# A nanobody against a bacterial nucleotidyl transferase domain

A tryptophan in a loop is the most distinctive residue of this site on a bacterial polymerase nucleotidyl transferase domain-containing protein. The binder facing it is a nanobody, with three variable loops, CDR1 to CDR3, on a supporting framework.

Target sequence: MAVKTLHTKDEILKLLEENREQIKEFGVSKLGLFGSYAKNEQTEESDMDFLVLFDEGQKNYDNLFHTAEYLESLFGCEVDVLTDKSISSWLKPYIDEHIVYVEFND

Starting nanobody: QVQLQESGGGLVQAGGSLRLSCAASGTIFSIYVVGWYRQAPGKERELVAGILTRTTTVYADSVKSRFTISRDNAKNTVYLQMNSLKPEDTAVYYCAAISTGVDYYEYWGQGTQVTVSS

Predicted structure:
Amino acid sequence: MAVKTLHTKDEILKLLEENREQIKEFGVSKLGLFGSYAKNEQTEESDMDFLVLFDEGQKNYDNLFHTAEYLESLFGCEVDVLTDKSISSWLKPYIDEHIVYVEFND
Amino acid sequence: QVQLQESGGGLVQAGGSLRLSCAASGTIFSIYVVGWYRQAPGKERELVAGILTRTTTVYADSVKSRFTISRDNAKNTVYLQMNSLKPEDTAVYYCAAISTGVDYYEYWGQGTQVTVSS
Repeated sequence: MAVKTLHTKDEILKLLEENREQIKEFGVSKLGLFGSYAKNEQTEESDMDFLVLFDEGQKNYDNLFHTAEYLESLFGCEVDVLTDKSISSWLKPYIDEHIVYVEFND
Repeated sequence: QVQLQESGGGLVQAGGSLRLSCAASGTIFSIYVVGWYRQAPGKERELVAGILTRTTTVYADSVKSRFTISRDNAKNTVYLQMNSLKPEDTAVYYCAAISTGVDYYEYWGQGTQVTVSS
């Protein structure tokens, strides 16, 4: 059973930046941290939530899966991923309120 | 084919409670962003509550603390517990499931009427 590591928001952002080259290999252009970790409400029961944006033509199931798998390995906890293309106007304000982005330079 | 079926609506007095259910067939709710929406006559459809991930839920400000969304994966069903109901909660309530993976799919139920009398 994996022990969840209770990362801080700043620690997560730093690790994402430090590992940007591997993340870019999956065609990821931007990651948005949201949910409990972005709100400083995380507990040992919390999953880490990311919104994933891909470079043009790079959005496919292999890249999404490998991104999620890599992030779980990097942070040592369960990760949930959403893609931005499906975010409707009625959900966007609730996601945008606390989301923090890391861009991988496009 | 994915189908969503709402149930549990009806007439209730202000201050009362209702529990809405949304059962899915043809897919598994756990792989979708699921939520409840409502539309009153002459108004636009609005989000009421949503389950975005396994551990992240959202609520419209007007229903926060009074409504609770939950999911029972074994029954492939999403619930909306509505407490302390007010006349302004009167609307048709819809459940929706939105794929957030590579492809975008959006499924809606037919709606269930909730009427709160003063």

All structures and outcomes here are computed, and none has been checked by experiment. Numbering runs sequentially along each chain, without an antibody scheme. Each variant mutates the reference, meaning the best nanobody so far, and replaces it only by improving on it.

## CDR2 near the target's Phe34 and Asp49

Problem: The binder's Leu52 rests against the target's Phe34, Leu91 and Ile95. Could leucine 52 to phenylalanine give a tighter predicted hold?

Solution: No, a looser one. The ring keeps those partners and adds the target's Leu82, but the binder's Thr55 loses its packing with the target's Asp47. A bulkier side chain may displace the loop.

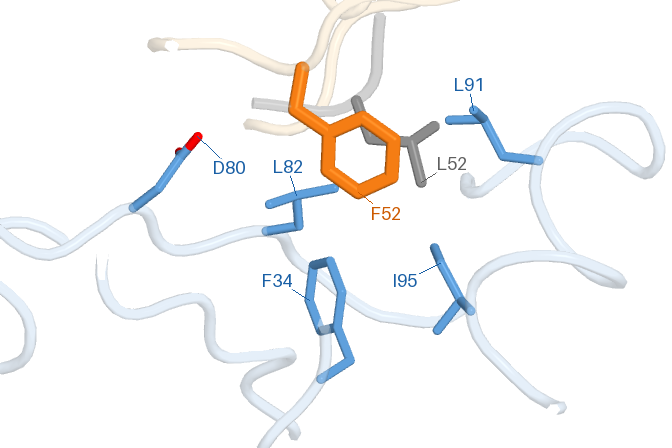
Leucine 52 to phenylalanine near the target's Phe34, Leu91 and Ile95, with the old side chain gray, the new one orange and target residues blue. Each close-up shows one of several predicted models, with close polar atoms joined by dashes; the discussion ignores those that don't recur across predictions.

Problem: The binder's Thr53 touches the target's Phe34, Asp49 and Asp80, hydrogen bonding to Asp49. Does threonine 53 to asparagine make the modelled association less stable?

Solution: Yes, less stable. Asparagine bonds to Asp80 instead, and the binder's Arg54 loses its backbone bond to that residue. A short hydroxyl side chain probably fits better between these aspartates.

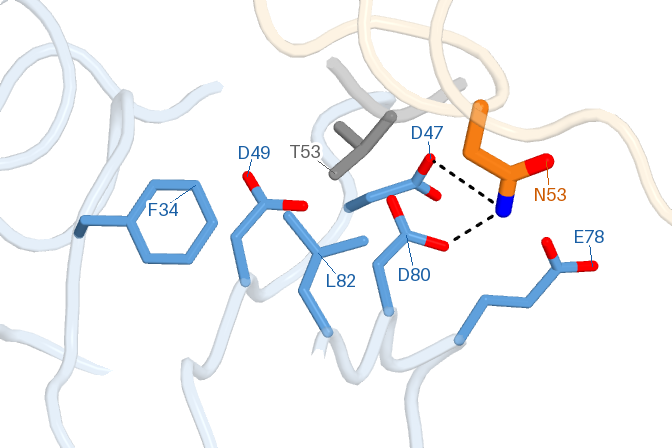
Threonine 53 to asparagine near the target's Phe34, Asp49 and Asp80.

## CDR3 near the target's Tyr61

Problem: The binder's Asp103 only grazes the target's Tyr61. Should aspartate 103 to isoleucine be considered a predicted downgrade?

Solution: Yes, a downgrade. Isoleucine is just as peripheral, and the binder's Val102 even gains a backbone bond to Tyr61, so the contacts do not explain the drop.

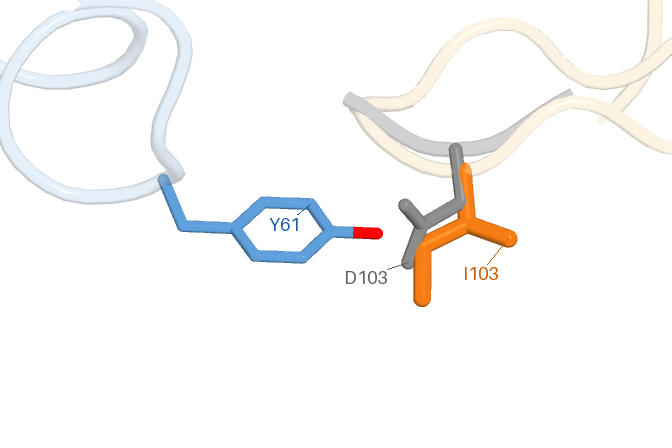
Aspartate 103 to isoleucine beside the target's Tyr61.

Problem: The binder's Ile98 meets the target's Ser86 and Trp90, Val102 meets Lys59, Asn60 and Tyr61, and Tyr104 meets Lys85. Can I order isoleucine 98 to tyrosine, valine 102 to proline and tyrosine 104 to lysine together without expecting weaker binding?

Solution: No, predicted binding drops sharply, and the nanobody cannot be placed reliably. The new lysine might repel the target's Lys85, but no mutation can be singled out.

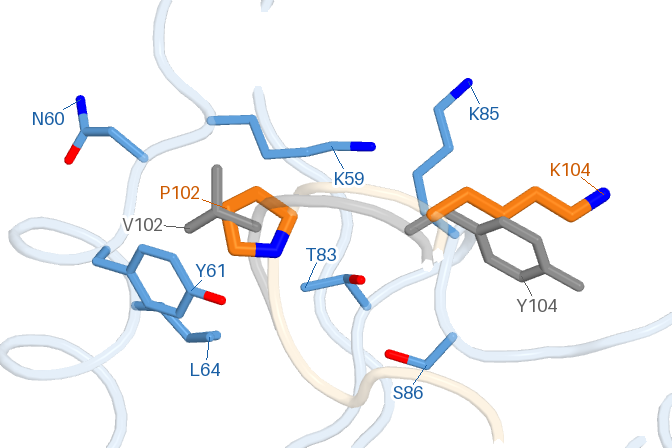
Valine 102 to proline and tyrosine 104 to lysine near the target's Tyr61 and Lys85.

## CDR2 near the target's Tyr94 and Asp47

Problem: The binder's Tyr59 only brushes the target's Tyr94. Is tyrosine 59 to leucine predicted to be better, worse or a tie?

Solution: A tie, so tyrosine stays. Leucine is equally remote, suggesting that this side chain contributes little.

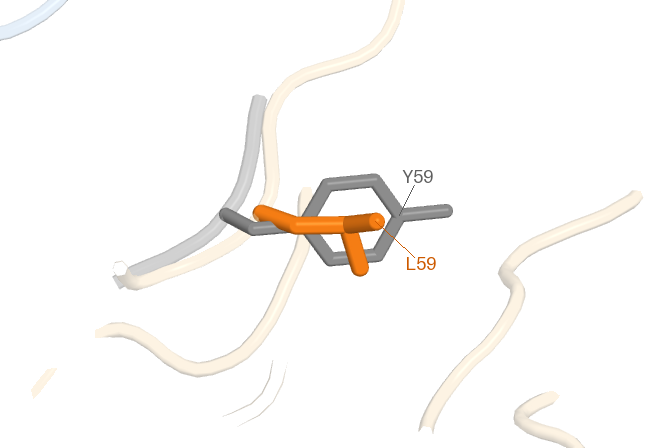
Tyrosine 59 to leucine, with no target residue close enough to draw.

Problem: The binder's Thr55 lies against the target's Asp47 and hydrogen bonds to its backbone. Might threonine 55 to leucine make a weaker predicted binder?

Solution: Yes, weaker. Leucine stays against Asp47 but can bond only through its own backbone, and the binder's Thr53 switches its bond from the target's Asp49 to Asp80. This acidic edge seems to prefer a small polar group.

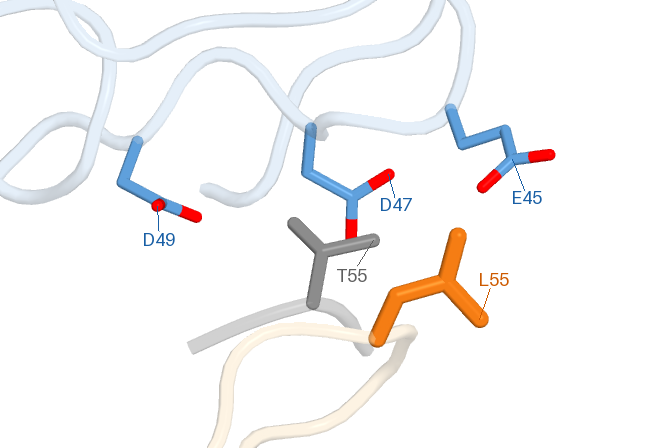
Threonine 55 to leucine near the target's Glu45, Asp47 and Asp49.

## CDR3 between the target's Leu82 and Tyr61

Problem: The binder's Thr100 leans on the target's Leu82. Could threonine 100 to lysine tighten the predicted hold?

Solution: Yes, it is tighter, and this variant becomes the reference. Lysine keeps Leu82 and adds a backbone bond to the target's Ser86, although the binder's Arg54 loses its salt bridge to the target's Asp80. A long hydrocarbon stem with a positive tip plausibly suits a leucine with an acid nearby.

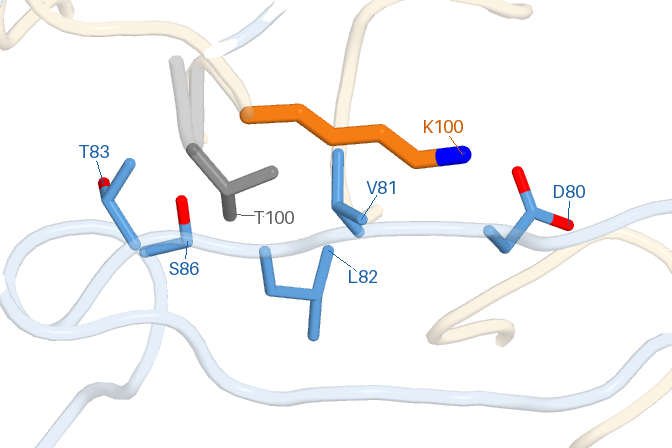
Threonine 100 to lysine near the target's Asp80, Leu82 and Ser86.

Problem: In the new reference, the binder's Asp103 hydrogen bonds to the target's Tyr61. Does aspartate 103 to tyrosine destabilize the modelled association?

Solution: Yes, stability falls. Ring contact with Tyr61 replaces the bond. Since isoleucine also fares worse, the position may favor a small or acidic residue.

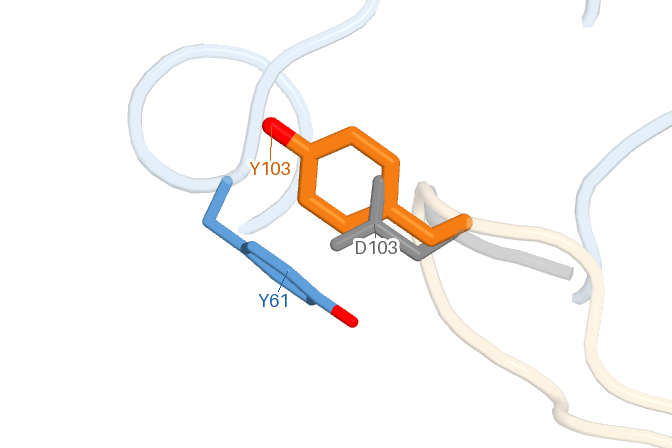
Aspartate 103 to tyrosine beside the target's Tyr61.

Problem: The binder's Gly50 has no consistent partner, Thr53 touches the target's Phe34, Asp49 and Asp80, and Val102 touches Lys59, Asn60, Tyr61 and Leu64. Do glycine 50 to serine, threonine 53 to serine and valine 102 to proline amount to a predicted downgrade?

Solution: No, an upgrade, and all three enter the reference. Ser50 reaches the target's Leu91, Ser53 preserves the Asp49 bond, and Pro102 keeps valine's partners except Leu64. Filling a gap or stiffening CDR3 could help, but the credit cannot be divided.

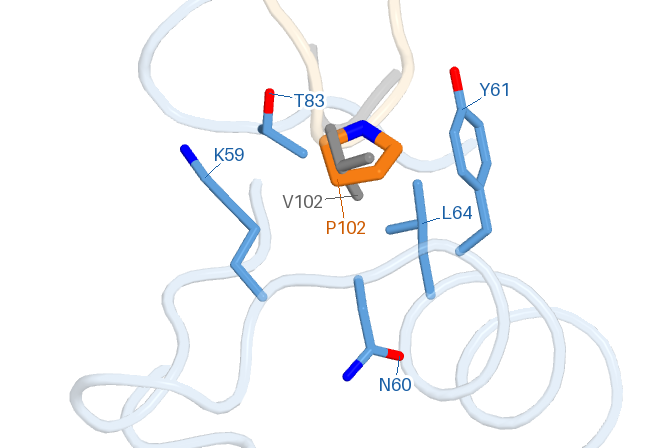
Valine 102 to proline near the target's Lys59, Asn60 and Tyr61.

## CDR2 near the target's Ile95 and Glu78

Problem: The binder's Leu52 now sits against the target's Phe34 and Ile95. Can I order leucine 52 to arginine and expect binding to survive?

Solution: No, predicted binding falls steeply, with no dependable bound arrangement. Like phenylalanine, arginine is probably too large, and it also brings charge into a hydrophobic patch.

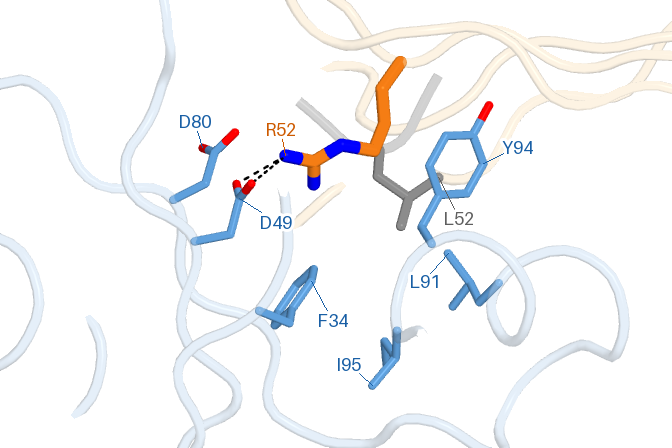
Leucine 52 to arginine near the target's Phe34, Leu91 and Ile95.

Problem: The binder's Arg54 forms salt bridges with the target's Asp47 and Glu78, bonds to the backbone of Glu45, and lies near the like-charged Lys4. How is arginine 54 to lysine predicted to fare: better, worse or tied?

Solution: Tied, and arginine remains. Lysine keeps the Glu78 bridge and a backbone bond to Asp47, and no longer approaches Lys4. Positive charge may matter more here than the group carrying it.

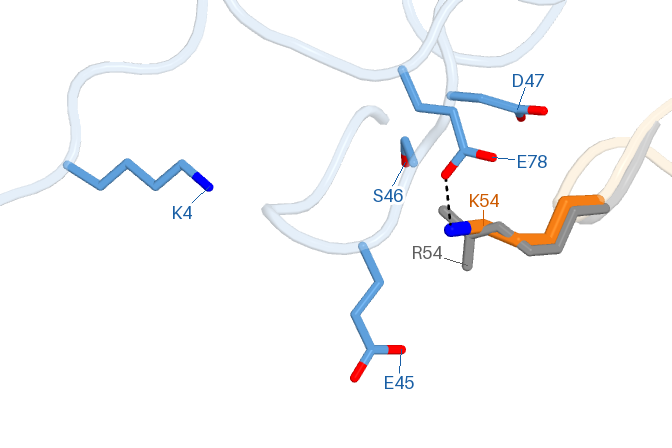
Arginine 54 to lysine near the target's Lys4, Asp47 and Glu78.

## CDR3 and CDR1 around the target's Ser86

Problem: The binder's Ile98 contacts the target's Ser86. Would isoleucine 98 to tyrosine weaken predicted binding?

Solution: No, it strengthens it, and tyrosine joins the reference. The ring spans the target's Ser86 and Ser88, and the binder's Val33 also reaches Ser86. Broader coverage apparently outweighs two lost backbone bonds in CDR3. Both Tyr98 and Pro102 belong to the earlier triple that fares so poorly, so a combination says little about its members.

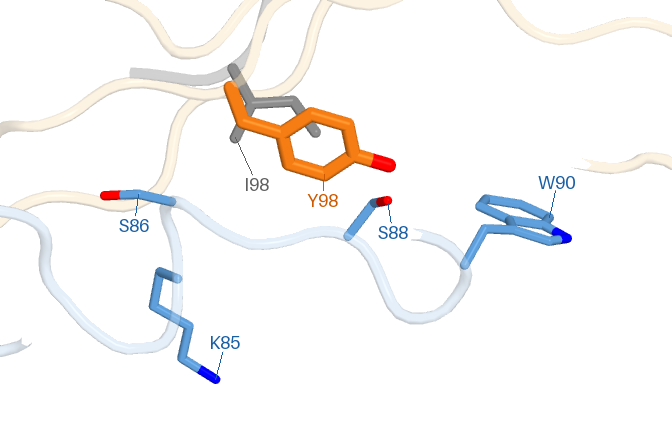
Isoleucine 98 to tyrosine near the target's Ser86, Ser88 and Trp90.

Problem: The binder's Gly101 skims the target's Leu64 and Thr83. Could glycine 101 to glutamate give a firmer predicted hold?

Solution: No, the hold stays similar, and glycine is kept. Glutamate only brushes the target's Tyr61 and Leu64, and probably finds no partner for its charge.

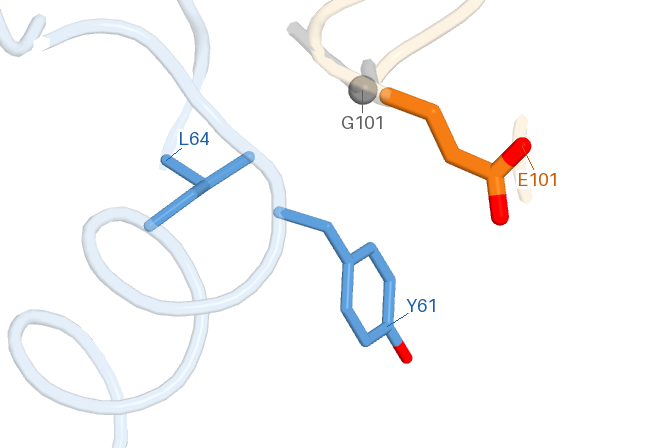
Glycine 101 to glutamate near the target's Tyr61 and Leu64.

Problem: The binder's Lys100 now forms a salt bridge with the target's Asp80 while touching Leu82. Gly101 makes only glancing contact, and Tyr104 meets the target's Lys85. Do lysine 100 to tyrosine, glycine 101 to arginine and tyrosine 104 to tryptophan make the modelled association less stable?

Solution: Yes, much less. Tyr100 lies against the target's Tyr61 and Leu64, Arg101 finds no lasting partner, and Trp104 stays on Lys85. Losing the salt bridge may contribute, though the three effects are inseparable.

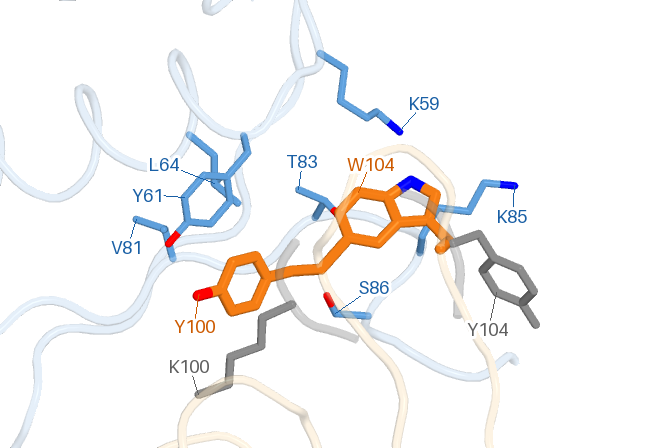
Lysine 100 to tyrosine and tyrosine 104 to tryptophan near the target's Tyr61, Leu64 and Lys85.

Problem: With the binder's Lys100 engaging the target's Asp80 and Leu82, is lysine 100 to serine a predicted downgrade?

Solution: Yes, a downgrade. Serine loses the bridge and only grazes Leu82 and its neighbors. Like the original threonine, it presumably lacks the necessary reach and charge.

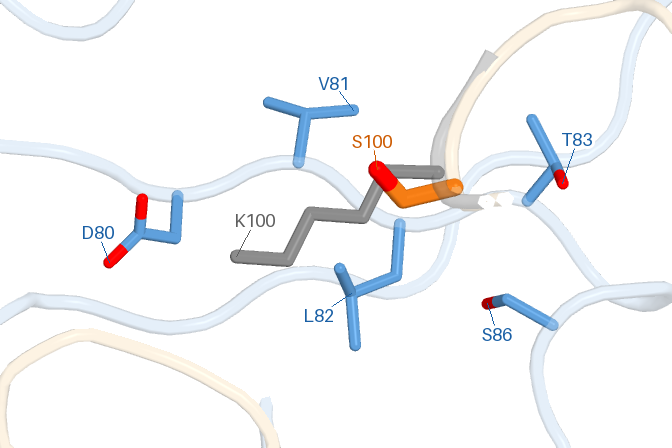
Lysine 100 to serine near the target's Asp80 and Leu82.

Problem: The binder's Tyr98 covers the target's Ser86 and Ser88. Can I order tyrosine 98 to alanine without risking predicted binding?

Solution: No, a large drop is expected. Alanine scarcely reaches Ser86, and the binder's Val33 and Arg45 lose the target's Ser86 and Trp90, respectively. The order of tyrosine over isoleucine and alanine suggests that this space needs filling.

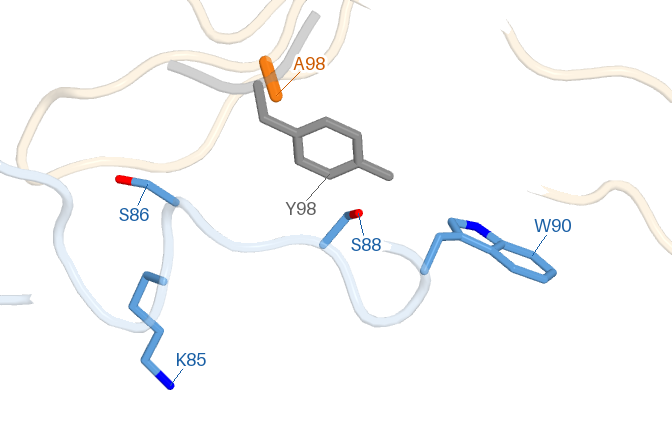
Tyrosine 98 to alanine near the target's Ser86, Ser88 and Trp90.

Problem: In CDR1, the binder's Val33 nestles against the target's Leu82 and Ser86. Is valine 33 to isoleucine better, worse or a tie in prediction?

Solution: Far worse. Isoleucine keeps both partners, but the binder's Arg45 and Leu47 stop packing against the target's Trp90. One extra carbon may be enough to wedge the surfaces apart.

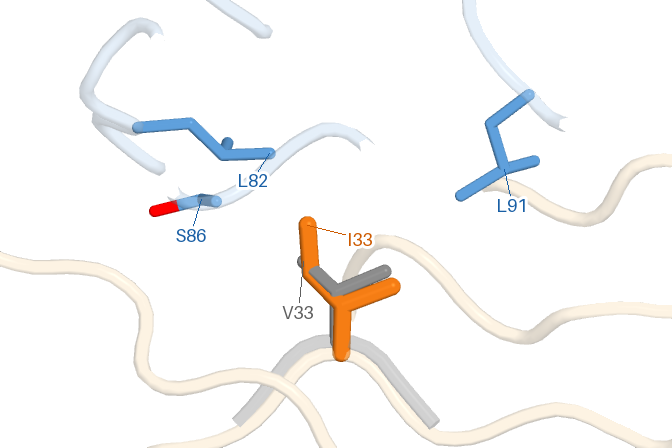
Valine 33 to isoleucine near the target's Leu82, Ser86 and Leu91.

Problem: The binder's Tyr104 lies along the target's Lys85. Might tyrosine 104 to glycine make a weaker predicted binder?

Solution: No, a stronger one, which becomes the reference. Glycine hardly meets Lys85 and no new contact appears, so contacts do not explain the gain. CDR3 may simply settle more easily without the bulk.

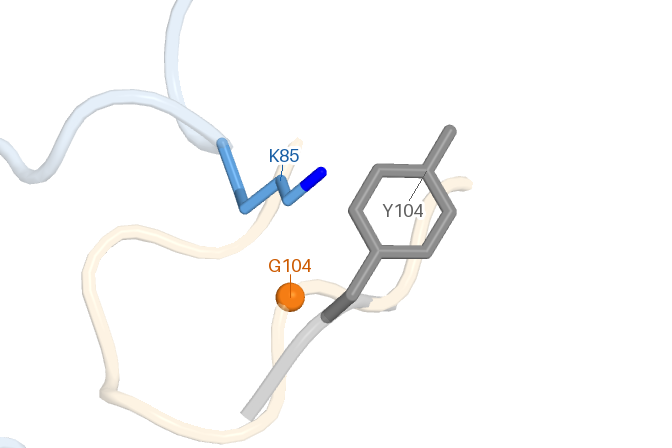
Tyrosine 104 to glycine beside the target's Lys85.

## What this target wants from a binder

The best design carries Ser50, Ser53, Tyr98, Lys100, Pro102 and Gly104. Its interface is modelled with confidence, and it is predicted to bind far better than the starting nanobody.

Final nanobody: QVQLQESGGGLVQAGGSLRLSCAASGTIFSIYVVGWYRQAPGKERELVASILSRTTTVYADSVKSRFTISRDNAKNTVYLQMNSLKPEDTAVYYCAAYSKGPDGYEYWGQGTQVTVSS

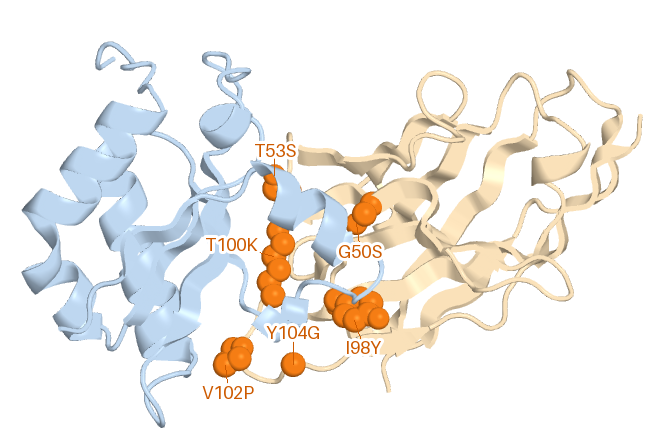
The final complex, with the target pale blue, the binder pale orange and side chains that differ from the start as orange spheres.

On the hydrophobic face, the predictions favor a close fit: the binder's Leu52 against the target's Phe34, Leu91 and Ile95, and its Val33 against Leu82 and Ser86. The binder's framework residues Tyr37, Arg45, Leu47 and Trp108 surround the target's Trp90, though none is varied here.

For the target's acidic patch of Asp47, Asp49, Glu78 and Asp80, they favor small hydroxyl side chains at binder positions 53 and 55, alongside arginine or lysine at 54. In CDR3 they favor tyrosine at 98, over the target's Ser86 and Ser88, and lysine at 100, reaching Leu82 and Asp80. Glycine is preferred to tyrosine at 104, while Ser50 and Pro102 are supported only in combination with Ser53.

The predictions argue against enlarging binder residues 33, 52, 53 or 55, shortening 98 or 100, and replacing Asp103 with a bulky uncharged residue.